User: The target is an anti-sigma factor antagonist from Planctomycetia.

Target sequence: MTNTKRIDVSESASVTVVRFKDSKIIDPESIQELGAELFDLIEQDDRKKLVLNFSDIEFLSSAALGKLITFDKKAKRAGSRLILTNISPEIFQVFAITNLDKLFEIKDTEADGLAVL

Starting minibinder: MSILEEVKEMAKEYKKKYSDPIFKDILVYIGAVIYAAEEDPSDDDDKLLERALKILKEIENYENNPEEFRKKLSQ

Predicted starting complex, target first:
């Protein structure tokens, strides 16, 4: 039994695939749980190839986005490759106007992300 | 004052002044950069914080033309 509350983790051809259990993560406790679960994939489990699939996400708060930035920093330091996929146009606009689309590796779909890993 | 503290102080001022929805996307980003820098400080934070500071300094030039500001940032 997994003890993850915020993410679903599966594997496809040696790639760790992450889905989000909630469409909106707003409260501080849930955001801390999200961060801890993501960071464990790098720090505890040493996952080297990861796709975060955003199909289920409708809203991304500053704090959640901050966790993603920290997650990307941790992944890069560990030599892991992280790809974000399936980001809605509304959320992608935040990435585009702030150049976060140049920080993160982003693909349109999960299949596209898997193809380059 | 560190660049992180400068970004935090300027961001507080803009939350009071600019409530237009287009600027909320920018504030989401700035809040995120602050959270990440405080959670896991690194030299790489400086690039994100400098961009945040540049955005904050330019936002008042587009106070009455938020759509043009969005276009400028996307370029």
């Amino acid at each position: 039994m997994t003890n993850t509350k915020r993410i679903d983790v599966s594997e496809s051809a040696s790639v760790t695939v992450v889905r989000f259990k909630d469409s909106k993560i707003i409260d501080p406790e849930s955001i801390q749980e999200l961060g801890a679960e993501l960071f464990d994939l790098i720090e505890q489990d040493d996952r080297k190839k990861l796709v975060l699939n955003f199909s289920d996400i409708e809203f991304l708060s500053s704090a959640a986005l901050g966790k993603l930035i920290t997650f990307d920093k941790k992944a890069k330091r560990a030599g892991s490759r992280l790809i974000l996929t399936n980001i809605s146009p509304e959320i992608f606009q935040v990435f585009a106007i702030t150049n976060l689309d140049k920080l993160f590796e982003i693909k349109d779909t999960e299949a596209d992300g898997l193809a380059v890993l | 004052m560190s660049i992180l503290e400068e970004v935090k102080e300027m961001a507080k001022e803009y939350k009071k002044k600019y409530s237009d929805p287009i600027f909320k996307d920018i504030l989401v980003y700035i809040g995120a950069v602050i959270y990440a820098a405080e959670e896991d400080p690194s030299d790489d934070d400086d690039k994100l914080l400098e961009r945040a500071l540049k955005i904050l300094k330019e936002i008042e030039n587009y106070e009455n033309n938020p759509e043009e500001f969005r276009k400028k940032l996307s370029q």

Model: All structures and binding changes here are predicted, not measured.

User: The binder's Y35 rests against target S62 and A63. Would Y35H be expected to raise or lower binding?

Model: Raise it, most likely, so this becomes the running best. H35 keeps both contacts. Binder I26 and R70 now touch target I97, while binder A36 loses its backbone hydrogen bond to target K73. The local contacts don't explain the gain.

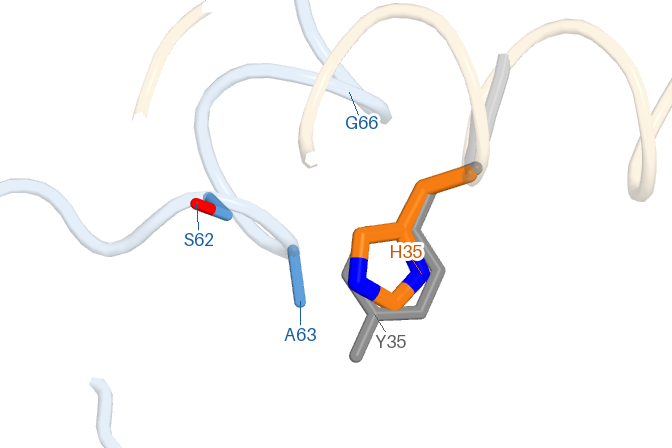
Y35H, with the old side chain gray, the new orange, and target S62, A63 and G66 blue. Each close-up shows one of several predicted models, with close polar atoms joined by dashes; a bond that most other predictions lack is treated as absent in the text.

User: Binder D40 touches target T70, forms a salt bridge with R77 and hydrogen-bonds through its backbone to K73. Any binding benefit from D40I?

Model: None; it's a predicted liability and is dropped. Isoleucine keeps the backbone bond and touches target T70 and K74, but loses the salt bridge. This basic patch probably prefers an acid.

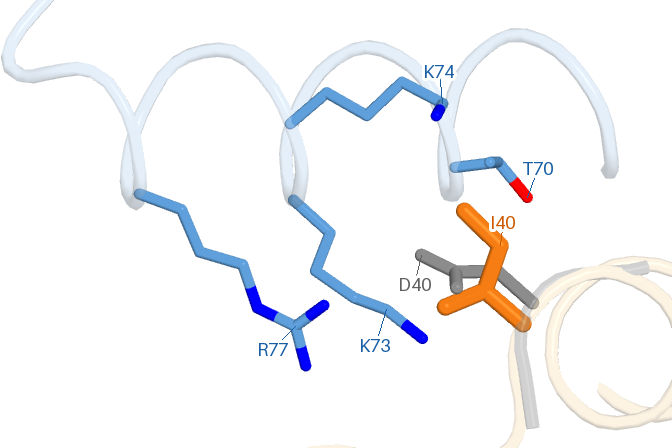
D40I beside target T70, K73, K74 and R77.

User: Binder Y29 lies against target T98 and L100, and binder D45 pairs with target K73. Are Y29L and D45E together harmful or helpful?

Model: Very harmful in the prediction, so neither stays. L29 adds target L65 and V94, and E45 keeps the salt bridge, but binder E39 loses its hydrogen bond to target T70. Tyrosine's ring may fit better, though either swap could be responsible.

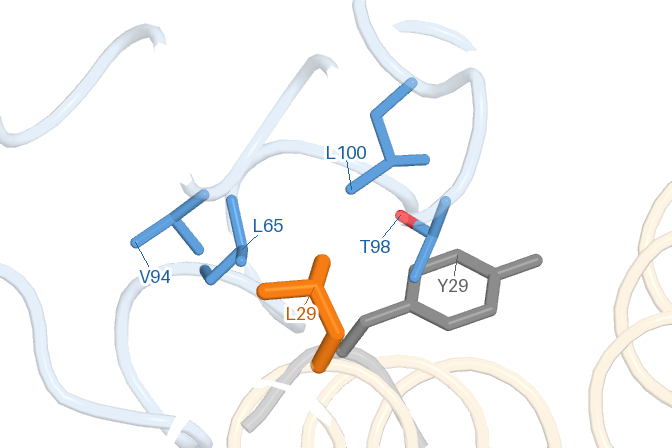
Y29L among target L65, V94, T98 and L100.

User: Binder V28 contacts target S62, loop residue S42 grazes target K73 and R77, and D45 pairs with that K73. True or false: combining V28L, S42D and D45T is predicted to strengthen binding.

Model: True, predicted binding improves greatly, and all three carry forward. L28 keeps its packing and backbone hydrogen bond to S62, D42 forms salt bridges with K73 and R77, and T45 leans on K73. The loop acid plausibly serves this basic patch better, but no swap is tested alone.

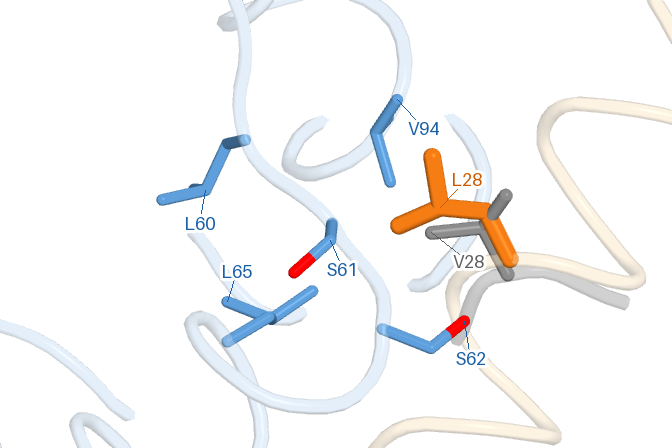
V28L near target S61, S62, L65 and V94.

User: Binder D25, in the second helix, touches target V94. Is the interaction likely to be reinforced by D25V?

Model: No, likely undermined badly, so the running best stands. Valine touches target V94 and I97, while binder I26 loses I97. Despite its hydrophobic neighbors, this position may prefer a charged side chain.

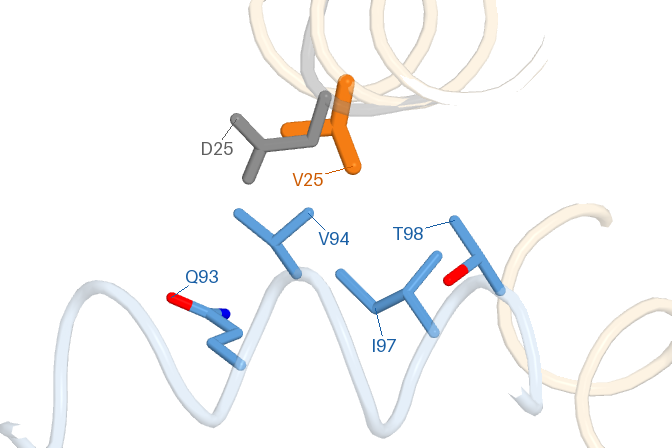
D25V beside target Q93, V94, I97 and T98.

User: Binder L28 contacts target S62, and binder R70 meets target I97. Binder E39 touches target F39, pairs with K67 and hydrogen-bonds to T70. Your verdict on L28I, E39D and R70K: help, hindrance or neither?

Model: Neither, really, as modelled, and none is kept. I28 retains the backbone bond but shifts its packing to target V94, and K70 still meets I97. D39 loses F39 and the hydrogen bond while keeping the salt bridge. These conservative swaps seem to preserve enough.

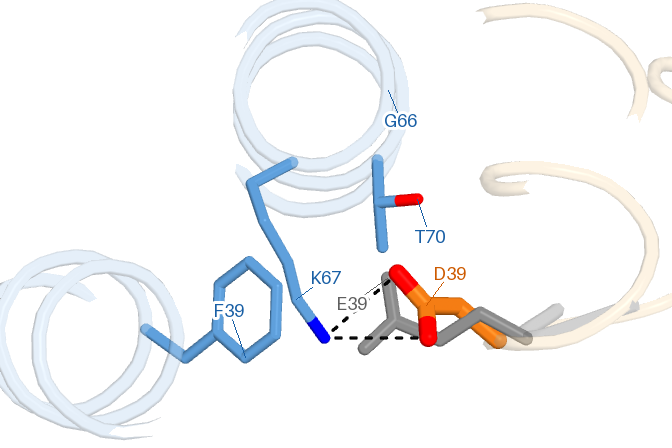
E39D with target F39, G66, K67 and T70.

User: Binder D25 touches target V94, binder T45 meets target K73, and binder R51 hydrogen-bonds to target T98's backbone. Relative to the running best, would D25F, T45Q and R51L be expected to raise or lower binding?

Model: Lower it sharply, most likely, so they are discarded. F25 spreads across target Q93, V94 and I97, and Q45 still meets K73, but L51 has no stable contact. Losing arginine's bond or the charge at 25 could explain it.

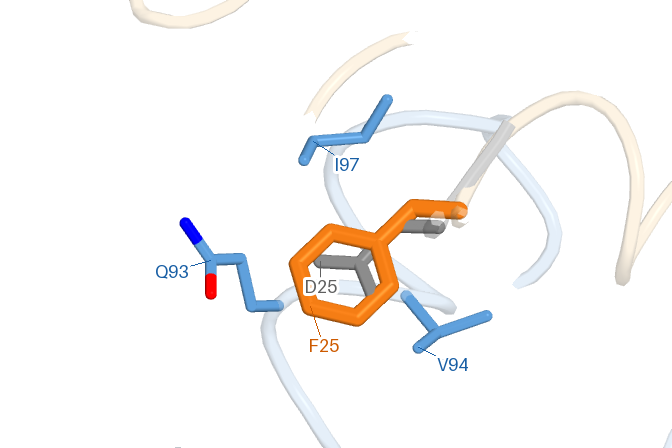
D25F against target Q93, V94 and I97.

User: Binder D25 and R70 touch target V94 and I97, respectively. Any binding benefit from D25K with R70A?

Model: Yes, a predicted benefit, and both join the running best. K25 forms a salt bridge with target E90, hydrogen-bonds to Q93 and lies along V94 and I97. A70 still touches I97, and binder S74 and Q75 gain backbone hydrogen bonds to target I97 and N99. Lysine's hydrocarbon stem and charged tip probably suit this mixed surface, though R70A may contribute.

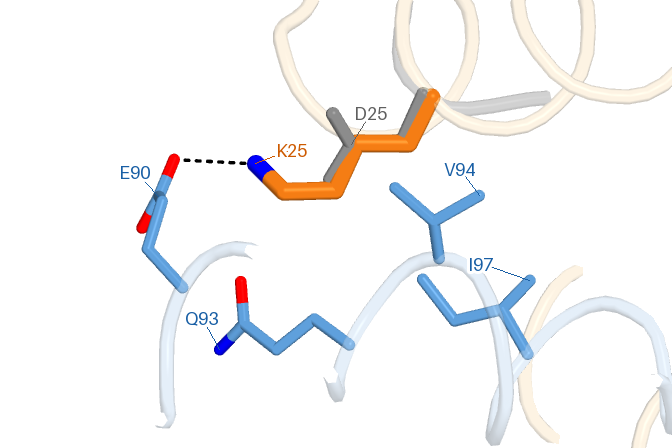
D25K with target E90, Q93, V94 and I97.

User: Binder K25 has that network, and R51 bonds to target T98's backbone. Is K25A with R51F harmful or helpful?

Model: Harmful, by prediction, and neither is retained. A25 touches only target V94, F51 meets T98 without the hydrogen bond, and the binder's tail loses both new backbone bonds. The missing polar links probably outweigh any added packing.

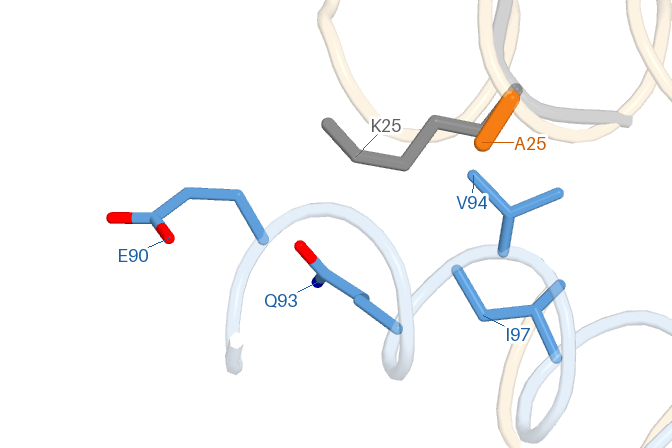
K25A beside target E90, Q93, V94 and I97.

User: Binder A32 sits against target S62 and L65, and binder S74's backbone bonds to target I97 and K102. True or false: A32M with S74E is expected to strengthen binding.

Model: False; computed binding gets much weaker, so both are dropped. M32 reaches target L65, I69 and L100, while E74 touches target A96 and I97 without those bonds. Binder L28 and Q75 also lose backbone bonds. Methionine may crowd a close fit, but this trial doesn't isolate it.

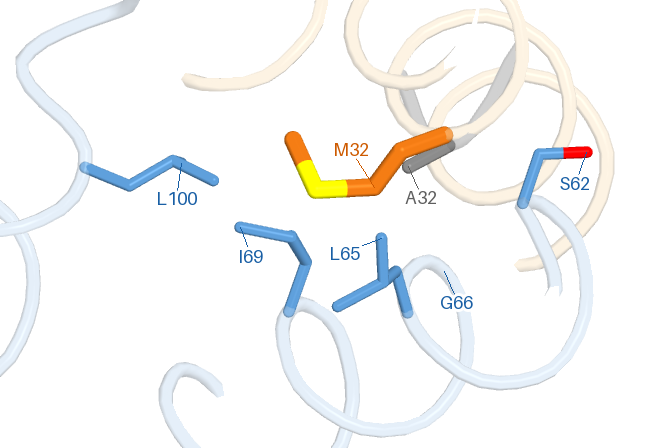
A32M among target S62, L65, I69 and L100.

User: Binder L73, in the fourth helix, bonds through its backbone to target N99. Is L73V likely to reinforce the interaction?

Model: No, it's likely left as is, and L73 stays. Valine touches target I97, and binder S74 takes over bonding to N99 from positions 73 and 75, apparently an even trade.

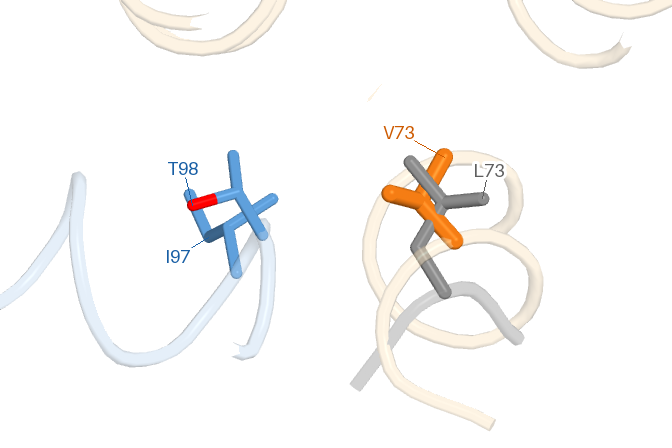
L73V near target I97 and T98.

User: In the binder's third helix, L48 skims target I69 and R51 bonds to target T98's backbone. What's your verdict on L48P with R51I?

Model: A large predicted hindrance, so neither carries forward. Neither new residue holds a contact, and binder E39, D40 and T45 lose interactions with target T70 or K73. Proline may distort the helix, compounding the loss of arginine's bond.

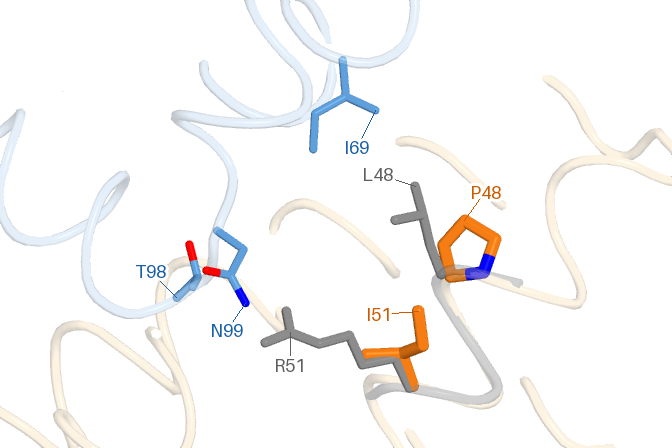
R51I and L48P with target I69, T98 and N99.

User: Binder E39 engages target F39, K67 and T70. Would E39Q be expected to raise or lower binding?

Model: Neither; predicted binding is about the same, and E39 stays. Glutamine still touches F39 and T70, and a hydrogen bond to K67 replaces the salt bridge. Charge therefore seems dispensable here.

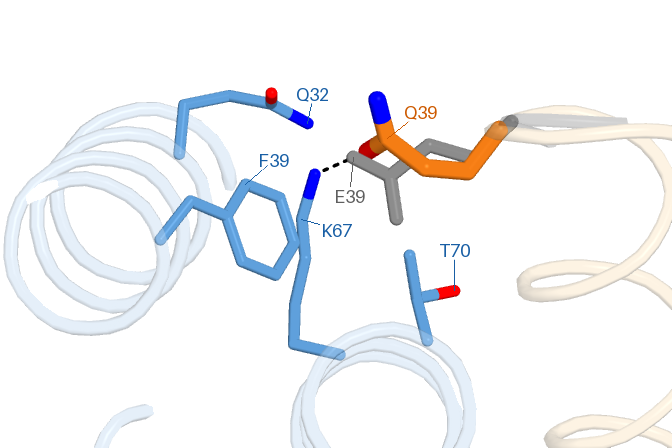
E39Q beside target Q32, F39, K67 and T70.

User: Binder L27 brushes target S62, binder A36 touches target I69, and binder E39 pairs with target K67. Any binding benefit from L27G, A36E and E39W?

Model: None. They're a major predicted liability and are rejected. G27 remains peripheral, E36 gains a salt bridge with target K73, and W39 loses K67. Binder T45 loses K73, and binder S74 its bond to target I97. Glycine may loosen the helix, or the larger residues may crowd the interface.

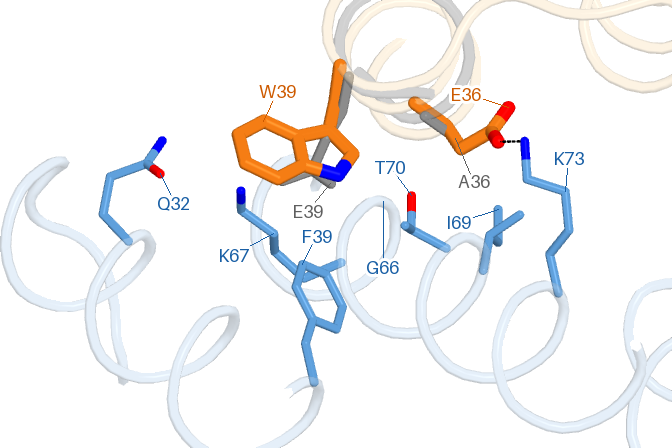
E39W and A36E near target F39, K67, I69, T70 and K73.

User: Binder K25 bonds to target E90 and Q93, binder Y29 touches target T98 and L100, and binder Q75's backbone bonds to target N99. Are K25Y, Y29T and Q75H harmful or helpful?

Model: Strongly harmful, as modelled, so the running best holds. Y25 keeps the packing but neither polar link, T29 adds a hydrogen bond to T98, and H75 disengages. Binder A70 and S74 also release target I97. Losing the lysine and tail contacts is a plausible cause.

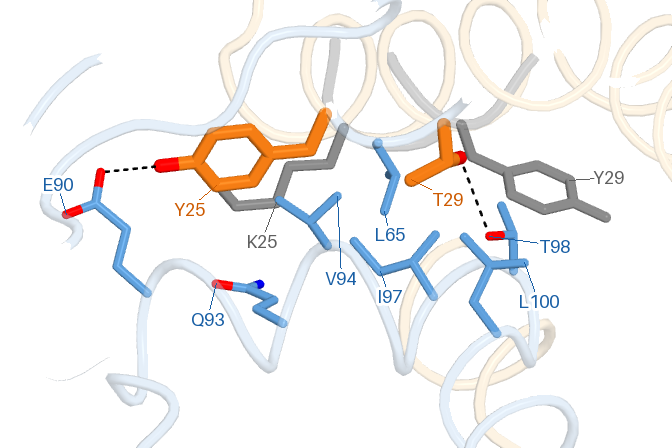
K25Y and Y29T with target E90, Q93, V94, I97, T98 and L100.

User: Binder Y29 touches target T98 and L100, binder A32 meets target S62 and L65, and binder T45 leans on target K73. True or false: combining Y29H, A32L and T45S is expected to strengthen binding.

Model: False; predicted binding gets far weaker, and none is kept. No reliable bound arrangement emerges, so contacts can't explain it. Crowding at 32 is only a guess.

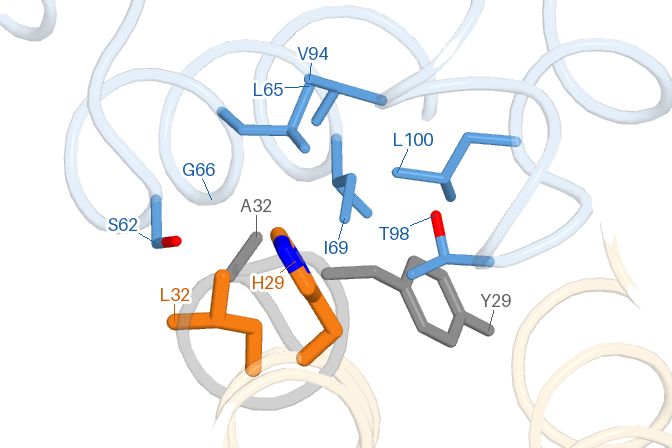
Y29H and A32L with target S62, L65, T98 and L100.

User: Which design is best overall?

Model: The one carrying D25K, V28L, Y35H, S42D, D45T and R70A, predicted to bind far better than the start: MSILEEVKEMAKEYKKKYSDPIFKKILLYIGAVIHAAEEDPDDDTDKLLERALKILKEIENYENNPEEFAKKLSQ

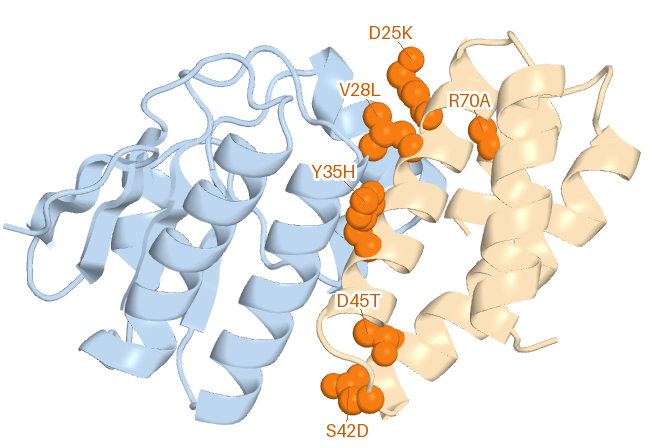
The final complex, with the target pale blue, the binder pale orange and changed side chains as orange spheres.

User: What does this target want from a binder?

Model: The predictions favor a second helix with lysine at 25 reaching target E90 and Q93, an aliphatic residue at 28, and histidine over tyrosine at 35. Binder Y29, A32 and A36 cover the surface around target L65, I69 and L100. They appear worth keeping, although their replacements all come alongside other swaps. Binder position 39 tolerates glutamate, aspartate or glutamine facing target K67.

They also favor acids at binder 40 and 42 facing target K73 and R77, with threonine at 45 alongside, arginine at 51 bonding to target T98's backbone, and a tail lying against target I97 and N99. They argue against hydrophobic residues at binder 25 or 40 and, less certainly, against bulk at 32, hydrophobic replacements for R51, and proline or glycine within the helices.